Fitting a nanobody to dihydrofolate reductase

This site on bacterial dihydrofolate reductase poses a mixed chemical problem. A loop offers polar side chains and backbone groups for hydrogen bonding, while beside it lies a largely hydrophobic surface with an aspartate in its midst. A binder has to suit both. All structures and binding outcomes here are computed, and none is measured.

Target sequence: MTDLRVSALVAMDENRIIGSNNQLPWHIPEDLKRFKELTTGHTVVMGRKTYESIPGKVRPLPNRKNVVVSRTPESLDVPAGVDAISSVKEWLDSCREGTVVLPSPEIWIIGGAQIYEETKSLWDELYLTVVHSTHQGDVYFPRFEDSFELVSQEDRPGYSFMRYKRL

Starting nanobody: QVKLQQSGGGLVQPGGSLRLSCAASESVRRSSAMGWYRQAPGNQRELVATITYGGTINYADSVKGRFTISRDNAKNTVYLQMNNLEPGDTAVYYCNLDQQFGPLVSLDYWGQGTQVTVSS

The two are predicted to dock like this:
Amino acid sequence: MTDLRVSALVAMDENRIIGSNNQLPWHIPEDLKRFKELTTGHTVVMGRKTYESIPGKVRPLPNRKNVVVSRTPESLDVPAGVDAISSVKEWLDSCREGTVVLPSPEIWIIGGAQIYEETKSLWDELYLTVVHSTHQGDVYFPRFEDSFELVSQEDRPGYSFMRYKRL
Amino acid sequence: QVKLQQSGGGLVQPGGSLRLSCAASESVRRSSAMGWYRQAPGNQRELVATITYGGTINYADSVKGRFTISRDNAKNTVYLQMNNLEPGDTAVYYCNLDQQFGPLVSLDYWGQGTQVTVSS
């Protein structure tokens, strides 16, 4: 487990919208199934708002190591087994040094927008769902295209699954 | 917790019509689908029809052209108009609400079930 792999996982529309009033403006069961299949058994890293948006009955996300990012991690109300951290980069360094034990070498960055922006330089890969529509929203995914190359694309009616690797 | 209250159903002769409705106790999310499933004795529950908040509809092949699903988002209610009923449509019909919470998780909610009997 010396070679950690950091991947971002996101769905956005054609205007880079990833949220509107703390909800997605689309319903895509296949994307949820893909999210679960990719992340189960691994580590997921998310901001406080994203964590708190998960319904209490399924929070923390089951069968995954949950890591929650906050500027004030000591103020988070998280159960045992969930890590509260203030810096993804410093936490990742601790993982590489072996002071933090992970269930696998895979680390998945799952949002929100601030966490994507703060961690973009750390991603090895980007798993992107592009919803082929435009929506009103107030939360955007950062630009990445100058640093990543498309390596696969799977089209569906109304959306595409795209995978990028860092150049 | 969202609760689904079903109404409608009953006994009807072949060729007859019934209308089912199902109301959610709370506002449903835009990232949601509502629908109808049915289960005859000894069989697995099977899909009948679904409709997303945005109006995208899917029907099982066995009901196309005979059943119509519709949704009133302001009332958080889904309807199933069942026309030209056949004995093979006899089953308990269940309302379903599937709500997504971002790409992270979904929760399913189920109504209590409504018996539909088509007697020949």

Numbering runs sequentially along each chain, without an antibody scheme. In the starting model, the binder's CDR1 lies along the target loop from S20 to H27. Its CDR3 meets target H27 and I28, then reaches across target F35, I54, P55, V58 and L61.

Round 1. When it comes to Q100F, predicted binding gets much worse. Binder Q100 rests against target H27 and hydrogen-bonds to the I28 backbone. Phenylalanine cannot make that bond, but the variant has no reliable placement on the target, so the cause stays open.

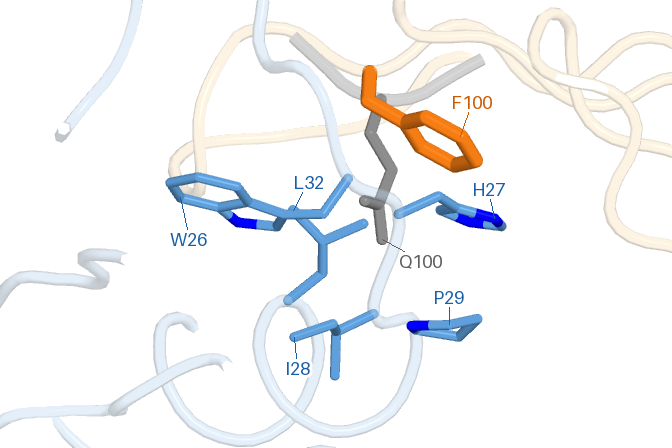
Q100F, with the old side chain in gray, the new one in orange, and target W26, H27, I28, P29 and L32 in blue. The close-ups each come from a single predicted structure, whose polar contacts are dashed; only those that persist from model to model count as bonds in the text.

Round 2. R29S+R30N likely makes the nanobody a looser binder than the running best. Binder R29 lies against target Q23, while R30 hydrogen-bonds to target S20 and, through its own backbone, to Q23. Both arginines become short, neutral residues, and with the resulting complex uncertain, neither change can be singled out.

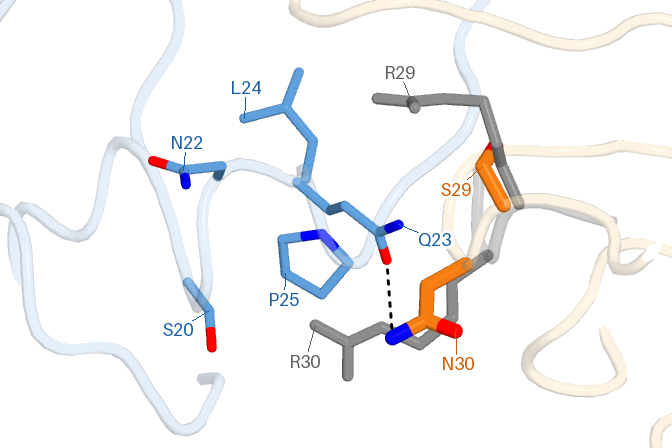
R29S+R30N beside target S20, N22, Q23, L24 and P25.

Round 3. The S32F variant probably binds the target far worse. Binder S32 only grazes target H27, and the variant finds no dependable fit. A bulky ring may lack room so close to the target loop.

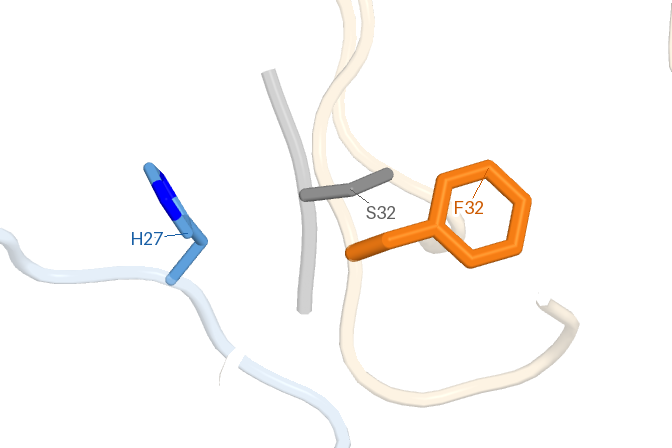
S32F beside target H27.

Round 4. For Q100R, the prediction is much poorer binding. A longer, positively charged side chain replaces the glutamine that meets target H27 and I28. The charge may be unwelcome there, though no trustworthy structure emerges to confirm it.

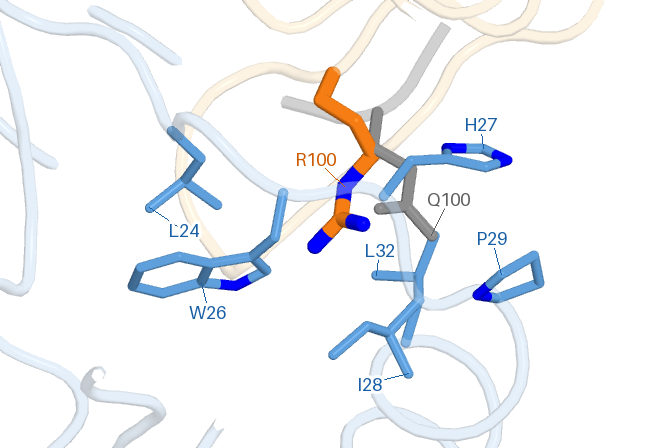
Q100R among target L24, H27, I28 and L32.

Round 5. In terms of predicted binding, S31V+S106T is a large step backward from the running best. Binder S31 sits against target L24, and binder S106 brushes target L32. Both replacements branch close to the backbone and might crowd their surroundings, but the variant's placement is too doubtful to tell.

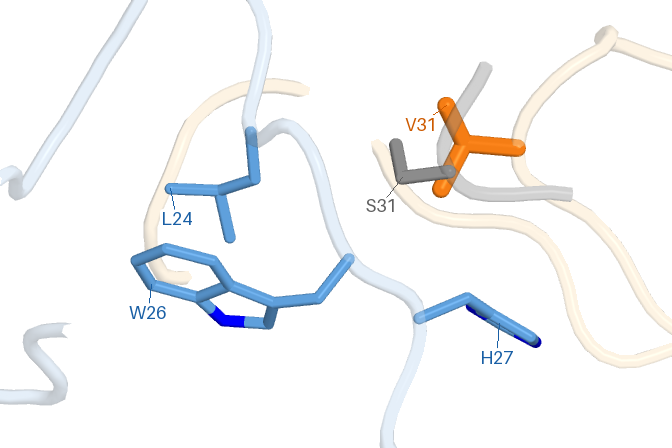
S31V near target L24, W26 and H27.

Round 6. Under T52N, computed affinity holds steady. Binder T52, in CDR2, is only just in reach of target H27, and asparagine keeps no consistent target contact. Binder P103 also loses target F35. Position 52 seems peripheral, and the change is not kept.

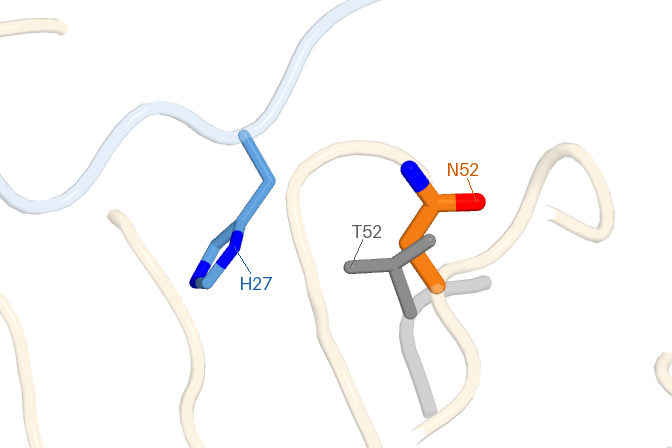
T52N near target H27.

Round 7. With V105F, modelled binding gets worse. Binder V105 makes a compact hydrophobic contact with target V58, whereas the variant has no well-defined bound arrangement. Since both side chains are nonpolar, size or shape is the likelier problem.

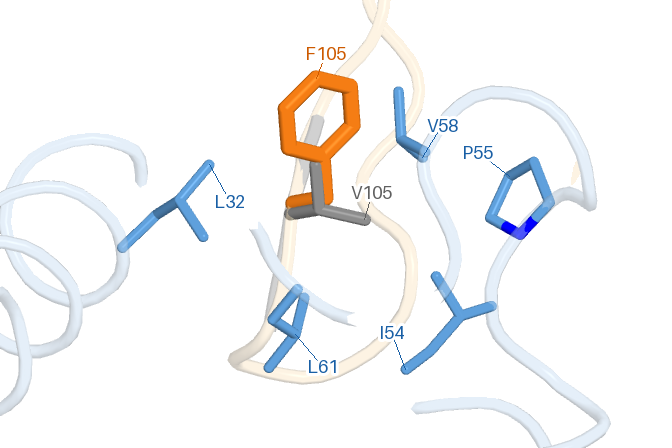
V105F among target I54, P55, V58 and L61.

Round 8. D98K likely makes the binder far looser than the running best. Binder D98 hydrogen-bonds to target H27, and the lysine variant cannot be placed with confidence. Replacing a short carboxylate with a long cation plausibly deprives the histidine of a well-matched partner.

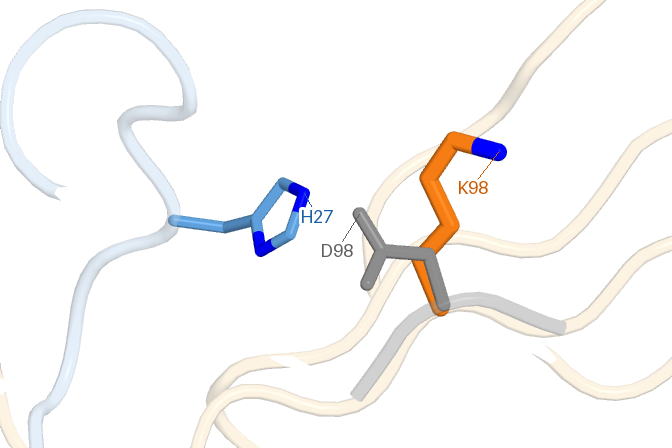
D98K beside target H27.

Round 9. The R29D+V105Y variant probably binds much worse. It reverses a charge beside target Q23 and puts a ring where valine meets target V58, and no clear complex results. This agrees with round 7, although either change could contribute. The starting design remains the running best.

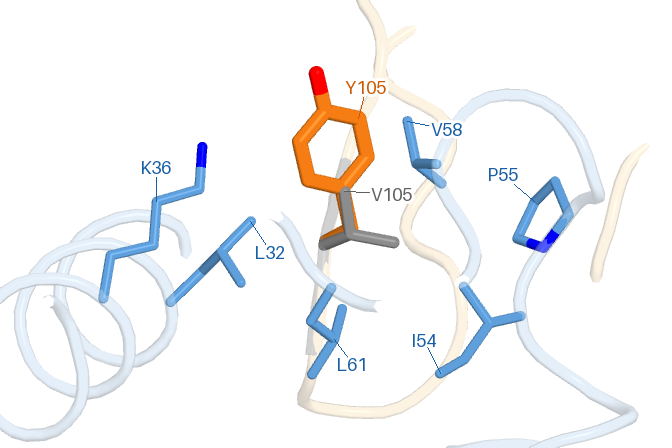
V105Y among target L32, K36, V58 and L61.

Round 10. For R30L+Q100F, the prediction is better binding. Binder L30 gives up arginine's hydrogen bond to target S20, keeps the backbone bond to Q23 and gains contact with P25. Binder F100 trades the bond to the target I28 backbone for broad contact with H27, I28, P29 and L32, and binder P103 picks up target L24. Because Q100F alone fares badly, the ring appears to depend on L30, perhaps through how the loops settle together. R30L is not tested alone. Both changes are carried forward.

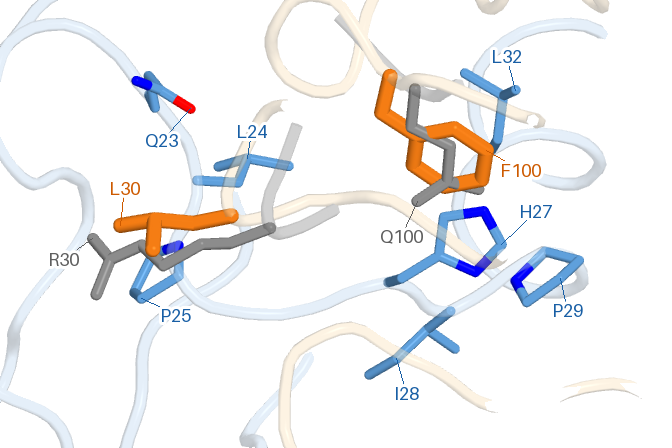
R30L+Q100F with target Q23, P25, H27, I28, P29 and L32.

Round 11. In terms of computed binding, F100M is neither a gain nor a loss. Methionine retains target H27 and I28 but lets go of P29 and L32, while binder P103 loses target L24. A flexible hydrophobic side chain apparently suffices in this background. The running best keeps F100.

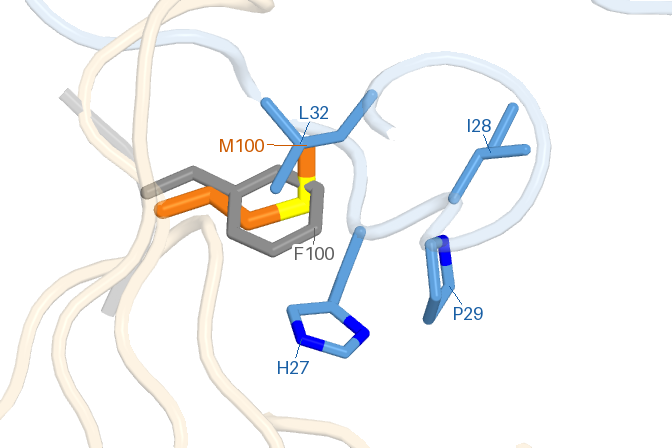
F100M against target H27, I28, P29 and L32.

Round 12. Under G102L, predicted affinity goes up sharply. Glycine hardly reaches target L24, whereas leucine lies against N22, Q23 and L24. Its neighbors shift too: binder P103 leaves target L24 for T50, I54 and I110, and binder L104 releases target I54. The gain plausibly comes from filling empty space and reseating the CDR3 tip against nonpolar surface. G102L joins the running best.

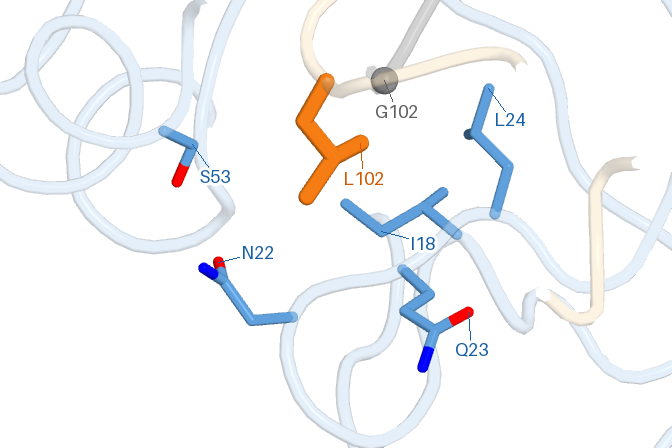
G102L among target I18, N22, Q23, L24 and S53.

Round 13. When it comes to P103I, modelled binding gets worse. Isoleucine keeps target F35 and gains L24, but loses proline's contacts with T50, I54 and I110. Binder L102 loses target N22, and binder L104 moves from target D31 and L32 to I54 and L61. Proline's rigid ring may hold the turn that positions both leucines.

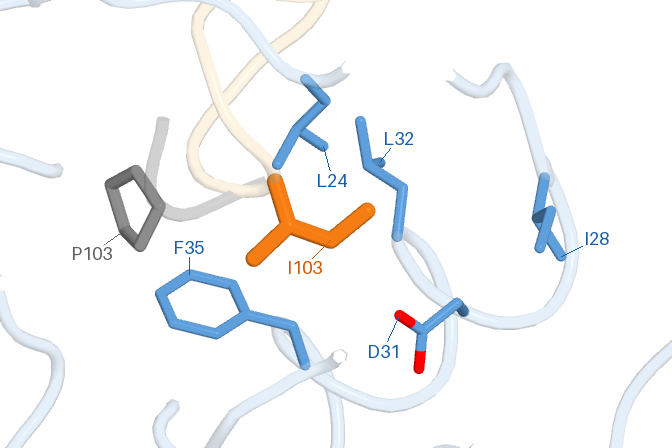
P103I near target L24, D31, L32 and F35, with the old binder laid onto the new pose.

Round 14. L104Y likely makes the binder neither tighter nor looser. Tyrosine preserves leucine's contacts with target D31, L32 and F35, reaches L24 and hydrogen-bonds to D31. Elsewhere, binder L30 loses target P25. The new bond may only repay the cost of stripping water from the polar groups. L104 stays.

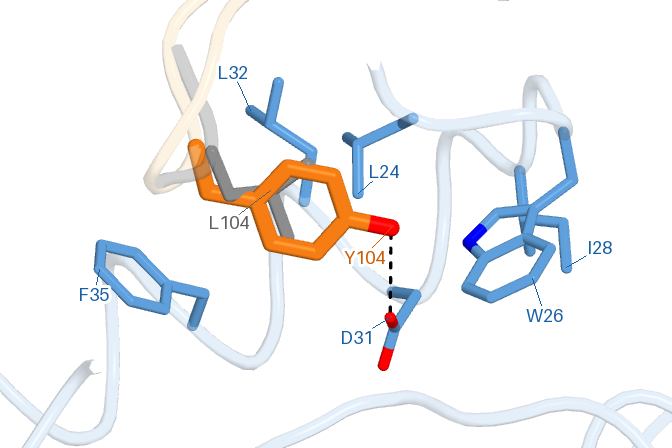
L104Y among target L24, D31, L32 and F35.

Round 15. The F100L+L104V variant probably binds far worse. Binder L100 keeps target H27 and gains L24 but loses I28, P29 and L32. Binder V104 holds target L32 and F35 without reaching D31. Binder S31 also loses a hydrogen bond to the target W26 backbone, and binder L102 loses target Q23. The smaller side chains may underfill the site, though their effects cannot be separated.

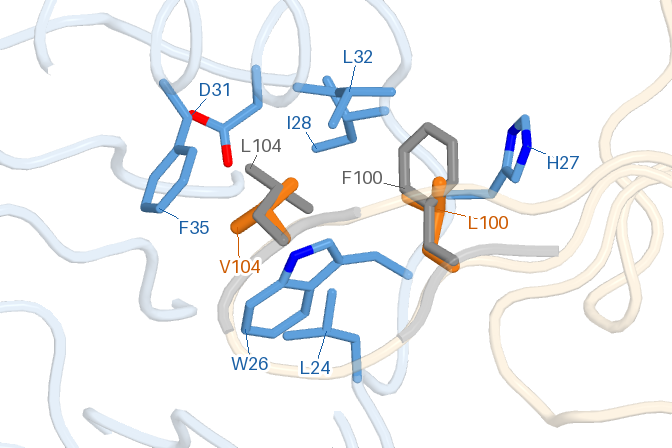
F100L+L104V with target L24, H27, I28, D31, L32 and F35.

Round 16. For A33G+L104G, the prediction is much weaker binding. Binder G33 replaces alanine's contact with target H27 with a hydrogen bond from its backbone. Binder G104 loses target D31 and merely skims L32, F35 and K36, while binder L102 loses target N22 and Q23. Removing leucine's hydrophobic bulk is a plausible cause, but either glycine could also loosen its loop.

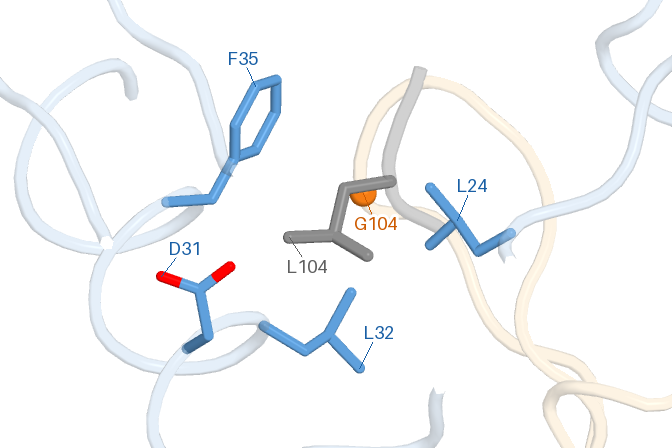
L104G near target L24, D31, L32 and F35.

Round 17. In terms of expected binding, R29E+S32N is a large step backward. In the running best, binder R29 meets target Q23 and binder S32 sits at the edge of target H27. The variant settles into no convincing position, so contacts cannot distinguish the charge reversal from the added bulk.

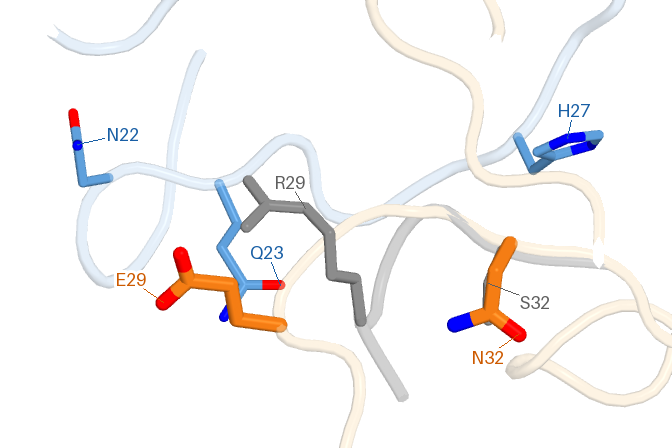
R29E+S32N near target N22, Q23 and H27, with the variant laid onto the earlier design's pose.

Round 18. Under L102F+L107I, computed affinity holds steady. Binder F102 keeps target L24 but loses N22 and Q23, while binder I107 keeps target P55 and adds K57 and V58. Binder L30 loses target P25. Gains and losses may cancel, and neither change is kept.

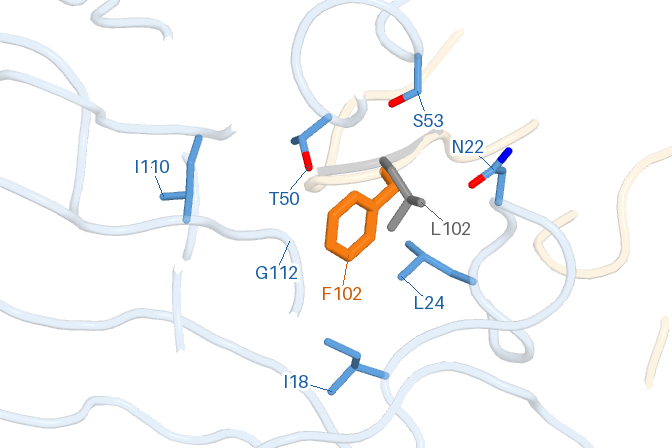
L102F among target I18, N22, L24, T50 and I110.

The best design overall is R30L+Q100F+G102L, from round 12. It is predicted to bind far better than the start, and its interface is modelled with confidence.

Final sequence: QVKLQQSGGGLVQPGGSLRLSCAASESVRLSSAMGWYRQAPGNQRELVATITYGGTINYADSVKGRFTISRDNAKNTVYLQMNNLEPGDTAVYYCNLDQFFLPLVSLDYWGQGTQVTVSS

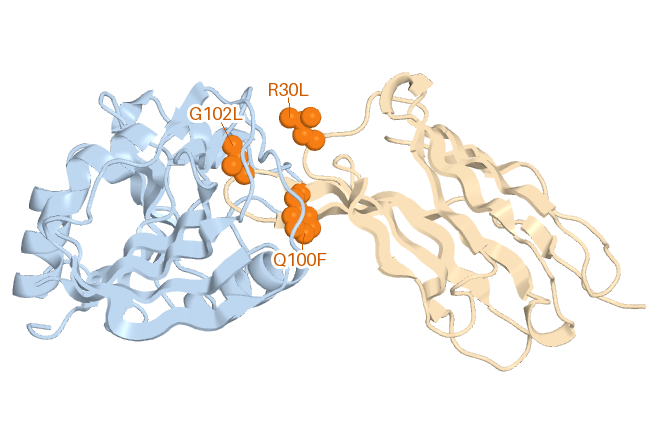
The final complex, with the target in pale blue, the binder in pale orange and the side chains changed by R30L+Q100F+G102L as orange spheres.

The predictions favor a hydrophobic CDR3 supported by hydrogen bonds to the target loop. Binder position 102 benefits from a substantial nonpolar side chain, with leucine lying along target N22 to L24. Proline suits position 103, against target F35, T50, I54 and I110, and leucine or tyrosine suits 104, against target D31, L32 and F35. Position 100 takes phenylalanine or methionine when leucine occupies 30. Binder V105 covers target V58 and L61, while binder F101 and L107 meet target P55. On the polar side, binder D98 bonds to target H27, binder S31 to the backbone of target L24 and W26, and the binder L30 backbone to target Q23.

The predictions disfavor positive charge at binder positions 98 and 100, aromatic rings at 32 and 105, isoleucine at 103, and Q100F on its own. Smaller side chains at 104 and replacements for R29 also look risky, though these appear only alongside other changes.